Researcher: The site on this endonuclease domain-containing protein from Bacteroidales is a largely helical patch where alanines and tryptophans mix with polar amides. A binder has to cover the greasy parts without stranding the polar ones.

The target sequence is: MHYKSAKANTTEQTEQRRQLRNSATSAEATLWKALKERQANGWKFRRQHGIGPYILDFYCPELKLCVELDGSSHDNKYDYDEKRTAFLRDQGIEVVRFTNAQVWANMEWVISEIVRSGKKIST

The starting nanobody is: EVQLVESGGGLVQPGGSLTLSCAASGFSISTYLLAWYRQAPGKKRELVAYILPDLRTAYMKSVKGRFTISRDNAKNSVYLQMNSLRAEDTAVYYCAAVSEETGRQYWGQGTLVTVSS

Predicted structure:
């Protein structure tokens, strides 16, 4: 048995803008469903965690581990990214990053890397 | 019409090599994560390798060091070089494209790779 490819649909520019909004939210929500309720090695992650002037996509306080999705709308500016990175480093927060497509292509690989990162921190 | 078409599968001896190709039409691959999956009879489909638009790659553990994924955006194609093939690599191999922006997925029809004496 083989799979049929998904066919492209048509009013492309309007649909692309709608898909961008929905899909960024969908990837974040999909990863949250896999992290919530201590599903990743028993660690408690928080969603949209505020710290200082920044909001982290997912954060485990016990580990000081932040999980970020690239392409979330936190920004495209290099100054902001550098200041945010320095702030998190100064707080002792480790950051792992994934793209939306990585989440959709293989959630198991994403979770495995998060768990590996958390175990490295906790030992 | 959007299509992904795999080619290059076939029968090969253990220790041999094959190159799988996947040509995309109807869309540009340039912003997509490109991946190869495989499925042996009676087994779950599994991700073999992917390559991001910025060329970062990942491989399943059992093929790392033996398989290489690459992309050629100008030819709208993705490749899987498979070296040191083993009987366990026998499967139907599928090409897939996953949109970074939308999560839309396109899949090929599959190409059979058989590794046998």
């Amino acid at each position: 048995m083989h799979y049929k490819s998904a066919k492209a649909n048509t009013t492309e520019q309007t649909e692309q803008r709608r898909q961008l909004r929905n899909s960024a939210t969908s990837a974040e929500a999909t990863l949250w469903k896999a992290l919530k309720e201590r599903q990743a090695n028993g660690w408690k992650f928080r969603r949209q965690h505020g710290i200082g002037p920044y909001i982290l996509d997912f954060y485990c306080p016990e580990l000081k581990l932040c999980v970020e999705l690239d392409g979330s709308s936190h920004d495209n500016k290099y100054d902001y990214d550098e200041k945010r990175t320095a702030f998190l480093r100064d707080q002792g927060i480790e950051v792992v990053r994934f793209t939306n497509a990585q989440v959709w292509a293989n959630m198991e690989w994403v979770i495995s890397e998060i768990v590996r990162s958390g175990k490295k921190i906790s030992t | 019409e959007v299509q992904l078409v795999e080619s290059g599968g076939g029968l090969v001896q253990p220790g041999g090599s094959l190159t799988l190709s996947c040509a995309a039409s109807g869309f540009s691959i340039s912003t997509y994560l490109l991946a190869w999956y495989r499925q042996a009879p009676g087994k779950k489909r599994e991700l073999v390798a992917y390559i991001l638009p910025d060329l970062r790659t990942a491989y399943m553990k059992s093929v790392k060091g033996r398989f290489t994924i690459s992309r050629d955006n100008a030819k709208n194609s993705v490749y899987l070089q498979m070296n040191s093939l083993r009987a366990e690599d026998t499967a139907v191999y599928y090409c897939a494209a996953v949109s970074e922006e939308t999560g839309r997925q396109y899949w090929g029809q599959g190409t059979l790779v058989t590794v046998s004496s």

Modeller: The structures and binding effects here all come from computation, not measurement. Numbering runs sequentially along each chain, not by an antibody scheme. At the start, binder L47, Y50, A58 and M60 gather around target W109. Binder Y50 also hydrogen-bonds to target Q102, and binder Y37 to the backbone of target A105.

Researcher: Binder A58, in CDR2, rests against target W109. Is predicted binding better after A58S, or not?

Modeller: Not. It's worse, so the start remains the current lead. The mutant has no reliable placement on the target. A hydroxyl held so close to the tryptophan ring may lose water without finding a partner.

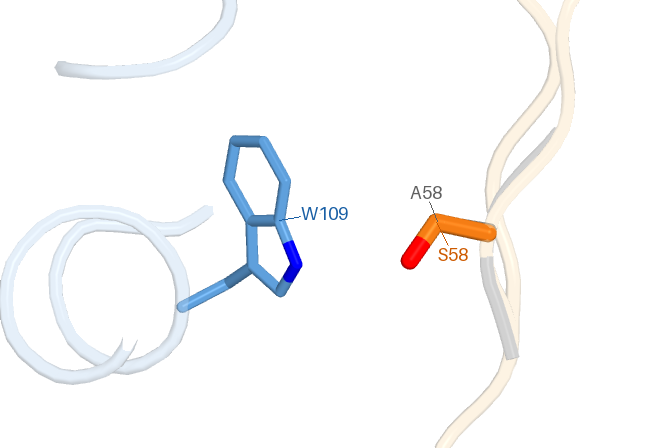
A58S beside target W109, with the old side chain gray, the new one orange and the target blue. Only one of the repeated predictions is pictured each time, with dashes for its possible hydrogen bonds; the text counts only contacts that most of the models share.

Researcher: Binder L33, in CDR1, covers target A101, Q102 and A105. Suppose someone swaps in L33N, along with A58I beside target W109. Would that be an upgrade?

Modeller: No, a predicted downgrade, with no dependable pose. Asparagine probably covers the two alanines less well than leucine, but either swap could be responsible.

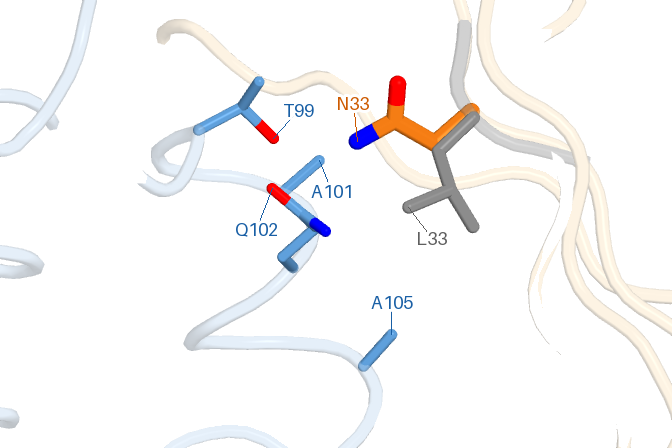
L33N laid onto the earlier pose, with target T99, A101, Q102 and A105.

Researcher: Binder S99, in CDR3, only grazes target A101. Claim: the S99D mutant binds better than the current lead. Agree or disagree?

Modeller: Disagree; it's predicted to bind worse, and its placement is uncertain. So faint a contact explains little, though a charge may be costly this near the interface.

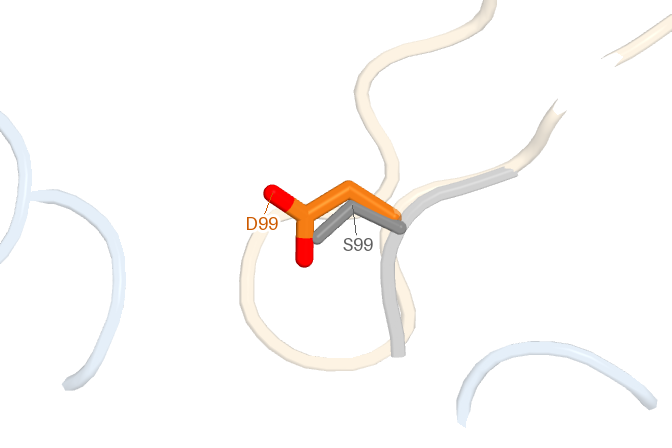
S99D laid onto the earlier pose, with no target residue close enough to draw.

Researcher: In CDR3, E101 brushes target L20 and A24, and the backbone of T102 hydrogen-bonds to target S23. What's the effect of E101D with T102Q?

Modeller: Positive, as predicted binding goes, and this becomes the current lead. The pose shifts, and neither new residue keeps a steady contact. The backbone of binder E100 now bonds to target N100, so the loop may be seated better, but neither swap can take the credit alone.

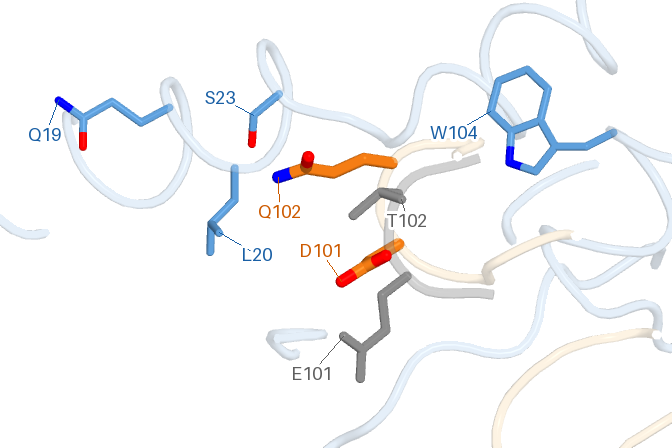
E101D and T102Q, with target Q19, L20, S23 and W104.

Researcher: Binder E100 also lies against target T99 and A101, and hydrogen-bonds to T99 and the backbone of target N100 and A101. If the binder carried E100D, would binding get stronger?

Modeller: Yes, it's expected to, and the swap is kept. Aspartate gives up target T99 but retains the bonds to N100 and A101 and rests against N100. Those residues begin a helix, where free backbone NH groups welcome a carboxylate. The shorter side chain may cap that helix while sacrificing less flexibility.

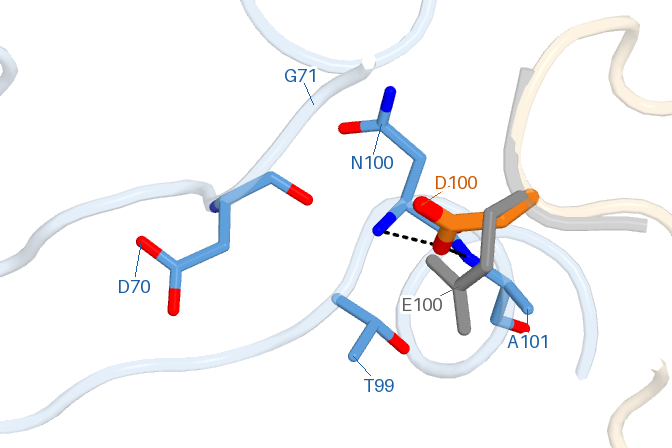
E100D in the new pose, with target D70, G71, T99, N100 and A101.

Researcher: Binder Y59, in CDR2, just reaches target W109. Is binding better after Y59I, or not?

Modeller: Not. It's computed to be worse. Isoleucine makes the same glancing contact, so the interface doesn't explain the loss. The tyrosine may help support the stretch carrying binder A58 and M60.

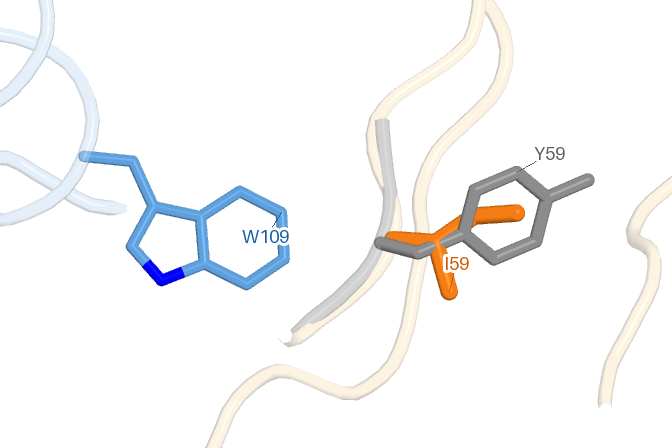
Y59I in the new pose, with target W109.

Researcher: Binder A58 leans on target W109, while G103 in CDR3 skims target S23 and W104. Suppose someone swaps in A58Q and G103P. Is that an upgrade?

Modeller: No, more of a wash in predicted binding, so neither is kept. Glutamine still lies against target W109, and proline meets target Q19. Glutamine's methylenes may cover the ring while its amide stays in water, though opposing effects of the two swaps could also cancel.

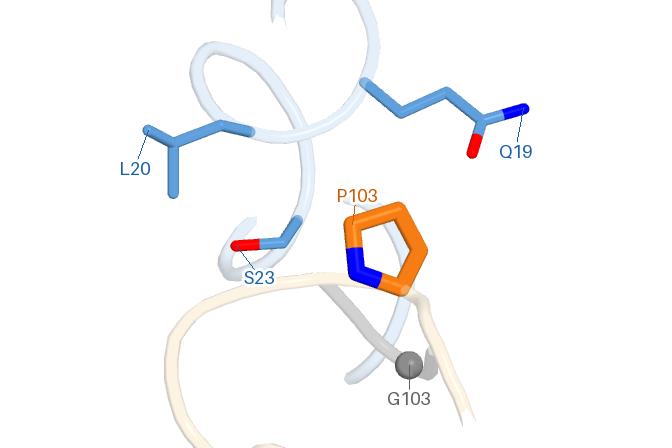
G103P in the new pose, with target Q19, L20 and S23.

Researcher: Binder V98, in CDR3, sits against target A101. Claim: the V98I mutant is a better binder than the current lead. Agree or disagree?

Modeller: Agree, it's predicted to bind better, and it becomes the current lead. The pose shifts, and isoleucine reaches both target A101 and A105. Those alanines lie a helical turn apart, and the extra carbon probably fills space that their small side chains leave open.

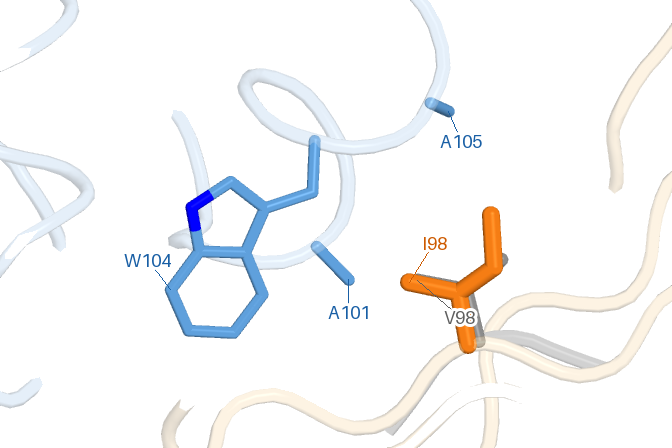
V98I, with target A101, W104 and A105.

Researcher: Binder G103 now only brushes target W104. What's the effect of G103V on binding?

Modeller: Negative, and the predicted loss is large. The binder adopts a different pose, where valine has no lasting contact. A branched side chain may distort the loop. Proline is tolerated in the earlier double mutant, so a simple need for glycine's flexibility doesn't fit.

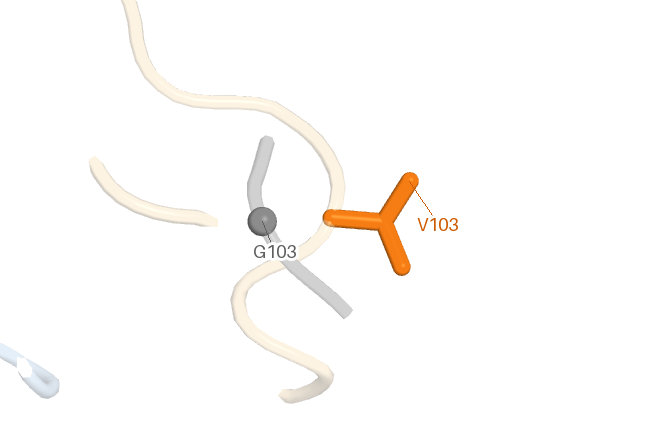
G103V in the new pose, with no target residue near enough to draw.

Researcher: Binder S99 and G103 lightly touch target A101 and W104, respectively. If the binder carried S99V and G103I, would binding get stronger?

Modeller: No, it's expected to weaken greatly, and no trustworthy pose emerges. Isoleucine branches near the backbone as valine does, so it may cause the same trouble at 103. The share due to S99V is unknown.

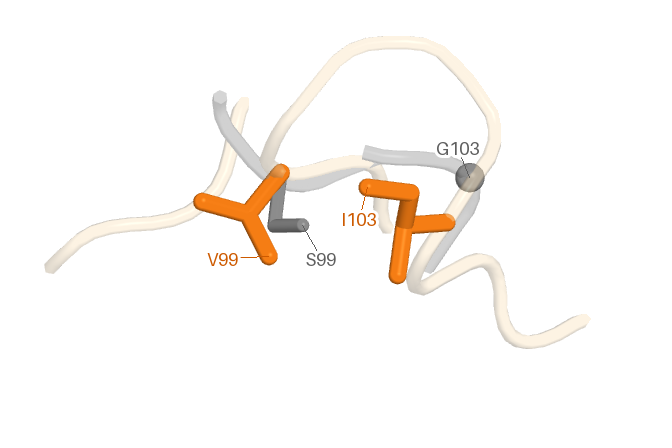
S99V and G103I laid onto the earlier pose, with no target residue in drawing range.

Researcher: Binder D100 hydrogen-bonds to the backbone of target N100 and A101. Is binding better after D100L, or not?

Modeller: Not. It's predicted to be far worse. The binder sits differently, and leucine merely grazes target W104. Leucine resembles aspartate in shape, but its side chain accepts no hydrogen bonds, which suggests that the polar cap is what matters.

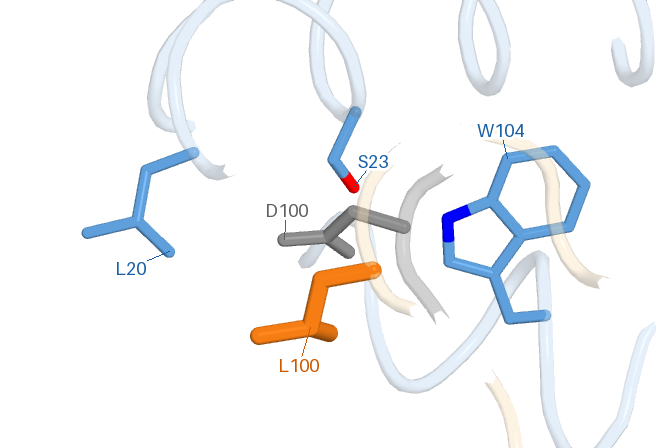
D100L in the new pose, with target L20, S23 and W104.

Researcher: Suppose someone swaps in D100Y, replacing that same partner of target N100 and A101. Would that be an upgrade?

Modeller: No, a steep downgrade in modelled binding, without a credible pose. Tyrosine can hydrogen-bond, but its neutral hydroxyl sits beyond a bulky ring and probably cannot stand in for a compact carboxylate.

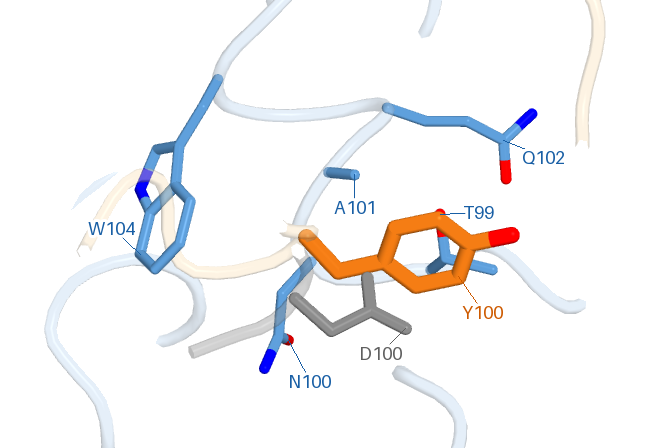
D100Y laid onto the earlier pose, with target T99, N100, A101, Q102 and W104.

Researcher: The binder's own Q102 has no steady partner, and its G103 skims target W104. Claim: the mutant with Q102Y and G103H beats the current lead. Agree or disagree?

Modeller: Disagree; it's predicted to bind far worse. In a different pose, the tyrosine lies against target G52 and F87, outside the original patch, and histidine holds no contact. Bulk at 103 may again disturb the loop, but the two effects can't be separated.

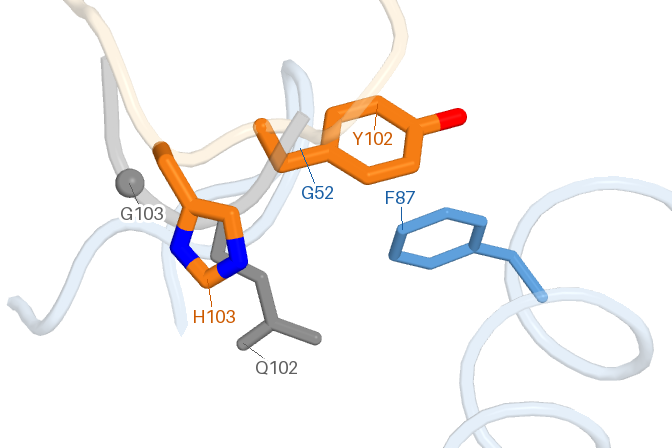
Q102Y and G103H in the new pose, with target G52 and F87.

Researcher: Binder A58 meets target W109, and binder I98 spans target A101 and A105. What's the effect of A58W with I98Y?

Modeller: Negative, heavily so in the prediction, and the mutant can't be placed reliably. Both positions already touch the target, so either large ring could force the surfaces apart.

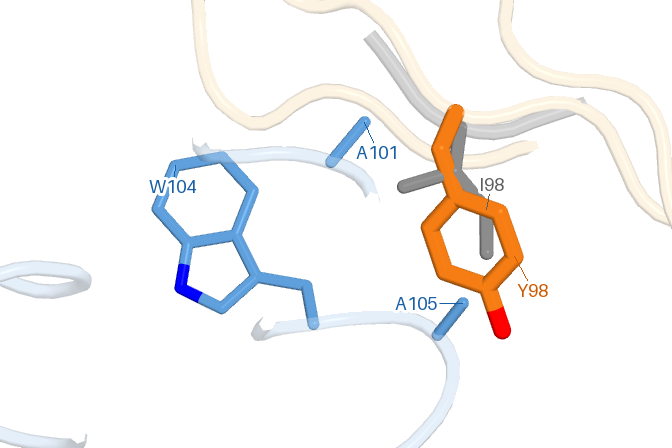
I98Y laid onto the earlier pose, with target A101, W104 and A105.

Researcher: Binder L33 still covers target A101, Q102 and A105. If the binder carried L33R, would binding get stronger?

Modeller: No, it's expected to weaken sharply, with no convincing pose. Arginine probably pushes a long, charged side chain onto a nonpolar spot with nothing to offset the charge. The earlier pair containing L33N is consistent with a need for hydrophobic cover here.

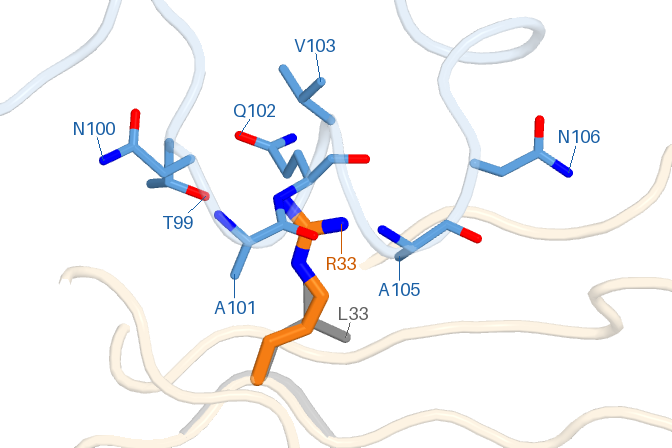
L33R laid onto the earlier pose, with target residues including A101, Q102 and A105.

Researcher: Binder Q105, in CDR3, makes only glancing contact with target W104. Is binding better after Q105V, or not?

Modeller: Not better; predicted binding is about unchanged, and the current lead stays. Valine has no consistent target contact, so this position probably contributes little with either side chain.

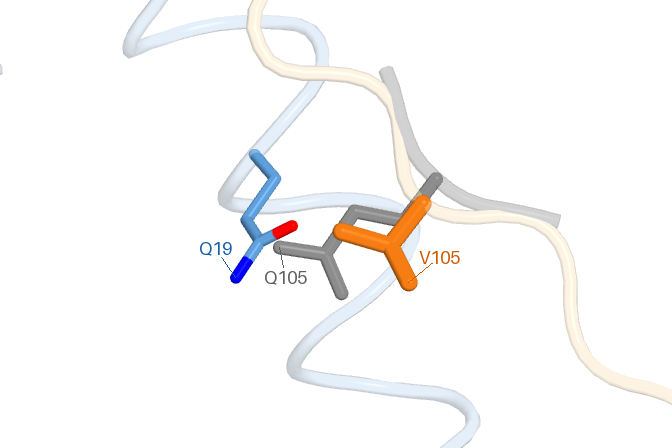
Q105V in the new pose, with target Q19.

Researcher: Binder Q102 still lacks a regular contact. Suppose someone swaps in Q102N. Would that be an upgrade?

Modeller: No, the prediction is a wash, and the swap isn't kept. The pose shifts, asparagine meets target L20, and binder D100 gains contact with target A101. These additions may be too slight to matter, or the shift may offset them.

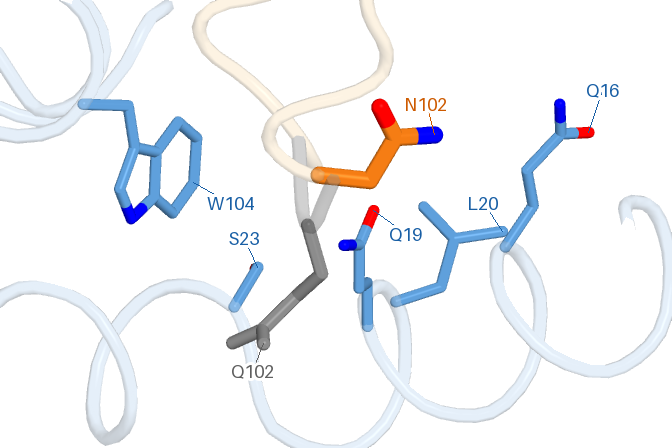
Binder Q102N in the new pose, with target Q16, Q19, L20, S23 and W104.

Researcher: Which design comes out best overall?

Modeller: The one carrying V98I, E100D, E101D and T102Q, all in CDR3. It's predicted to bind far better than the start, with moderate confidence in the modelled interface.

Its sequence is: EVQLVESGGGLVQPGGSLTLSCAASGFSISTYLLAWYRQAPGKKRELVAYILPDLRTAYMKSVKGRFTISRDNAKNSVYLQMNSLRAEDTAVYYCAAISDDQGRQYWGQGTLVTVSS

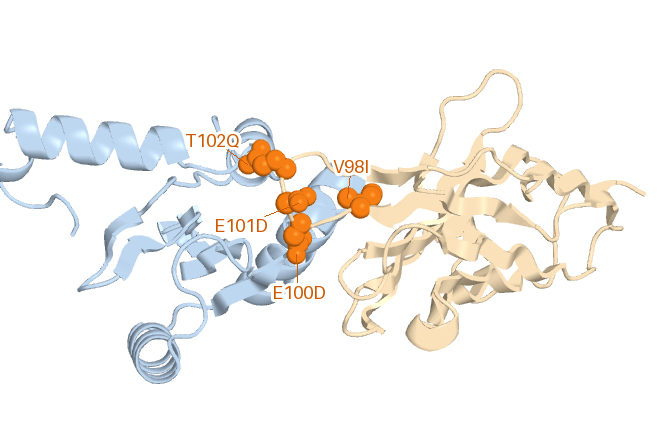
The whole final complex, with the target pale blue, the binder pale orange and the side chains that differ from the start as orange spheres.

Researcher: So what does this target want from a binder?

Modeller: The predictions favor medium-sized aliphatic side chains over target A101 and A105, namely leucine at binder 33 and isoleucine at 98. They also favor a short carboxylate at binder 100, facing the backbone of target N100 and A101. Binder D101 and Q102 help as a pair, apparently indirectly.

Around that core, binder L47, Y50, A58 and M60 cover target W109, Y50 and L52 meet target Q102, and Y37 bonds to the backbone of target A105. Of these, only 58 is varied: alanine suits it, serine does worse, and glutamine appears tolerable.

On the binder, the predictions argue against arginine at 33, aspartate at 99, trading Y59 for isoleucine, and losing the carboxylate at 100. Large rings at 58 and 98 fare badly together. At 103 they favor keeping glycine over branched or bulky residues, even though it scarcely meets the target.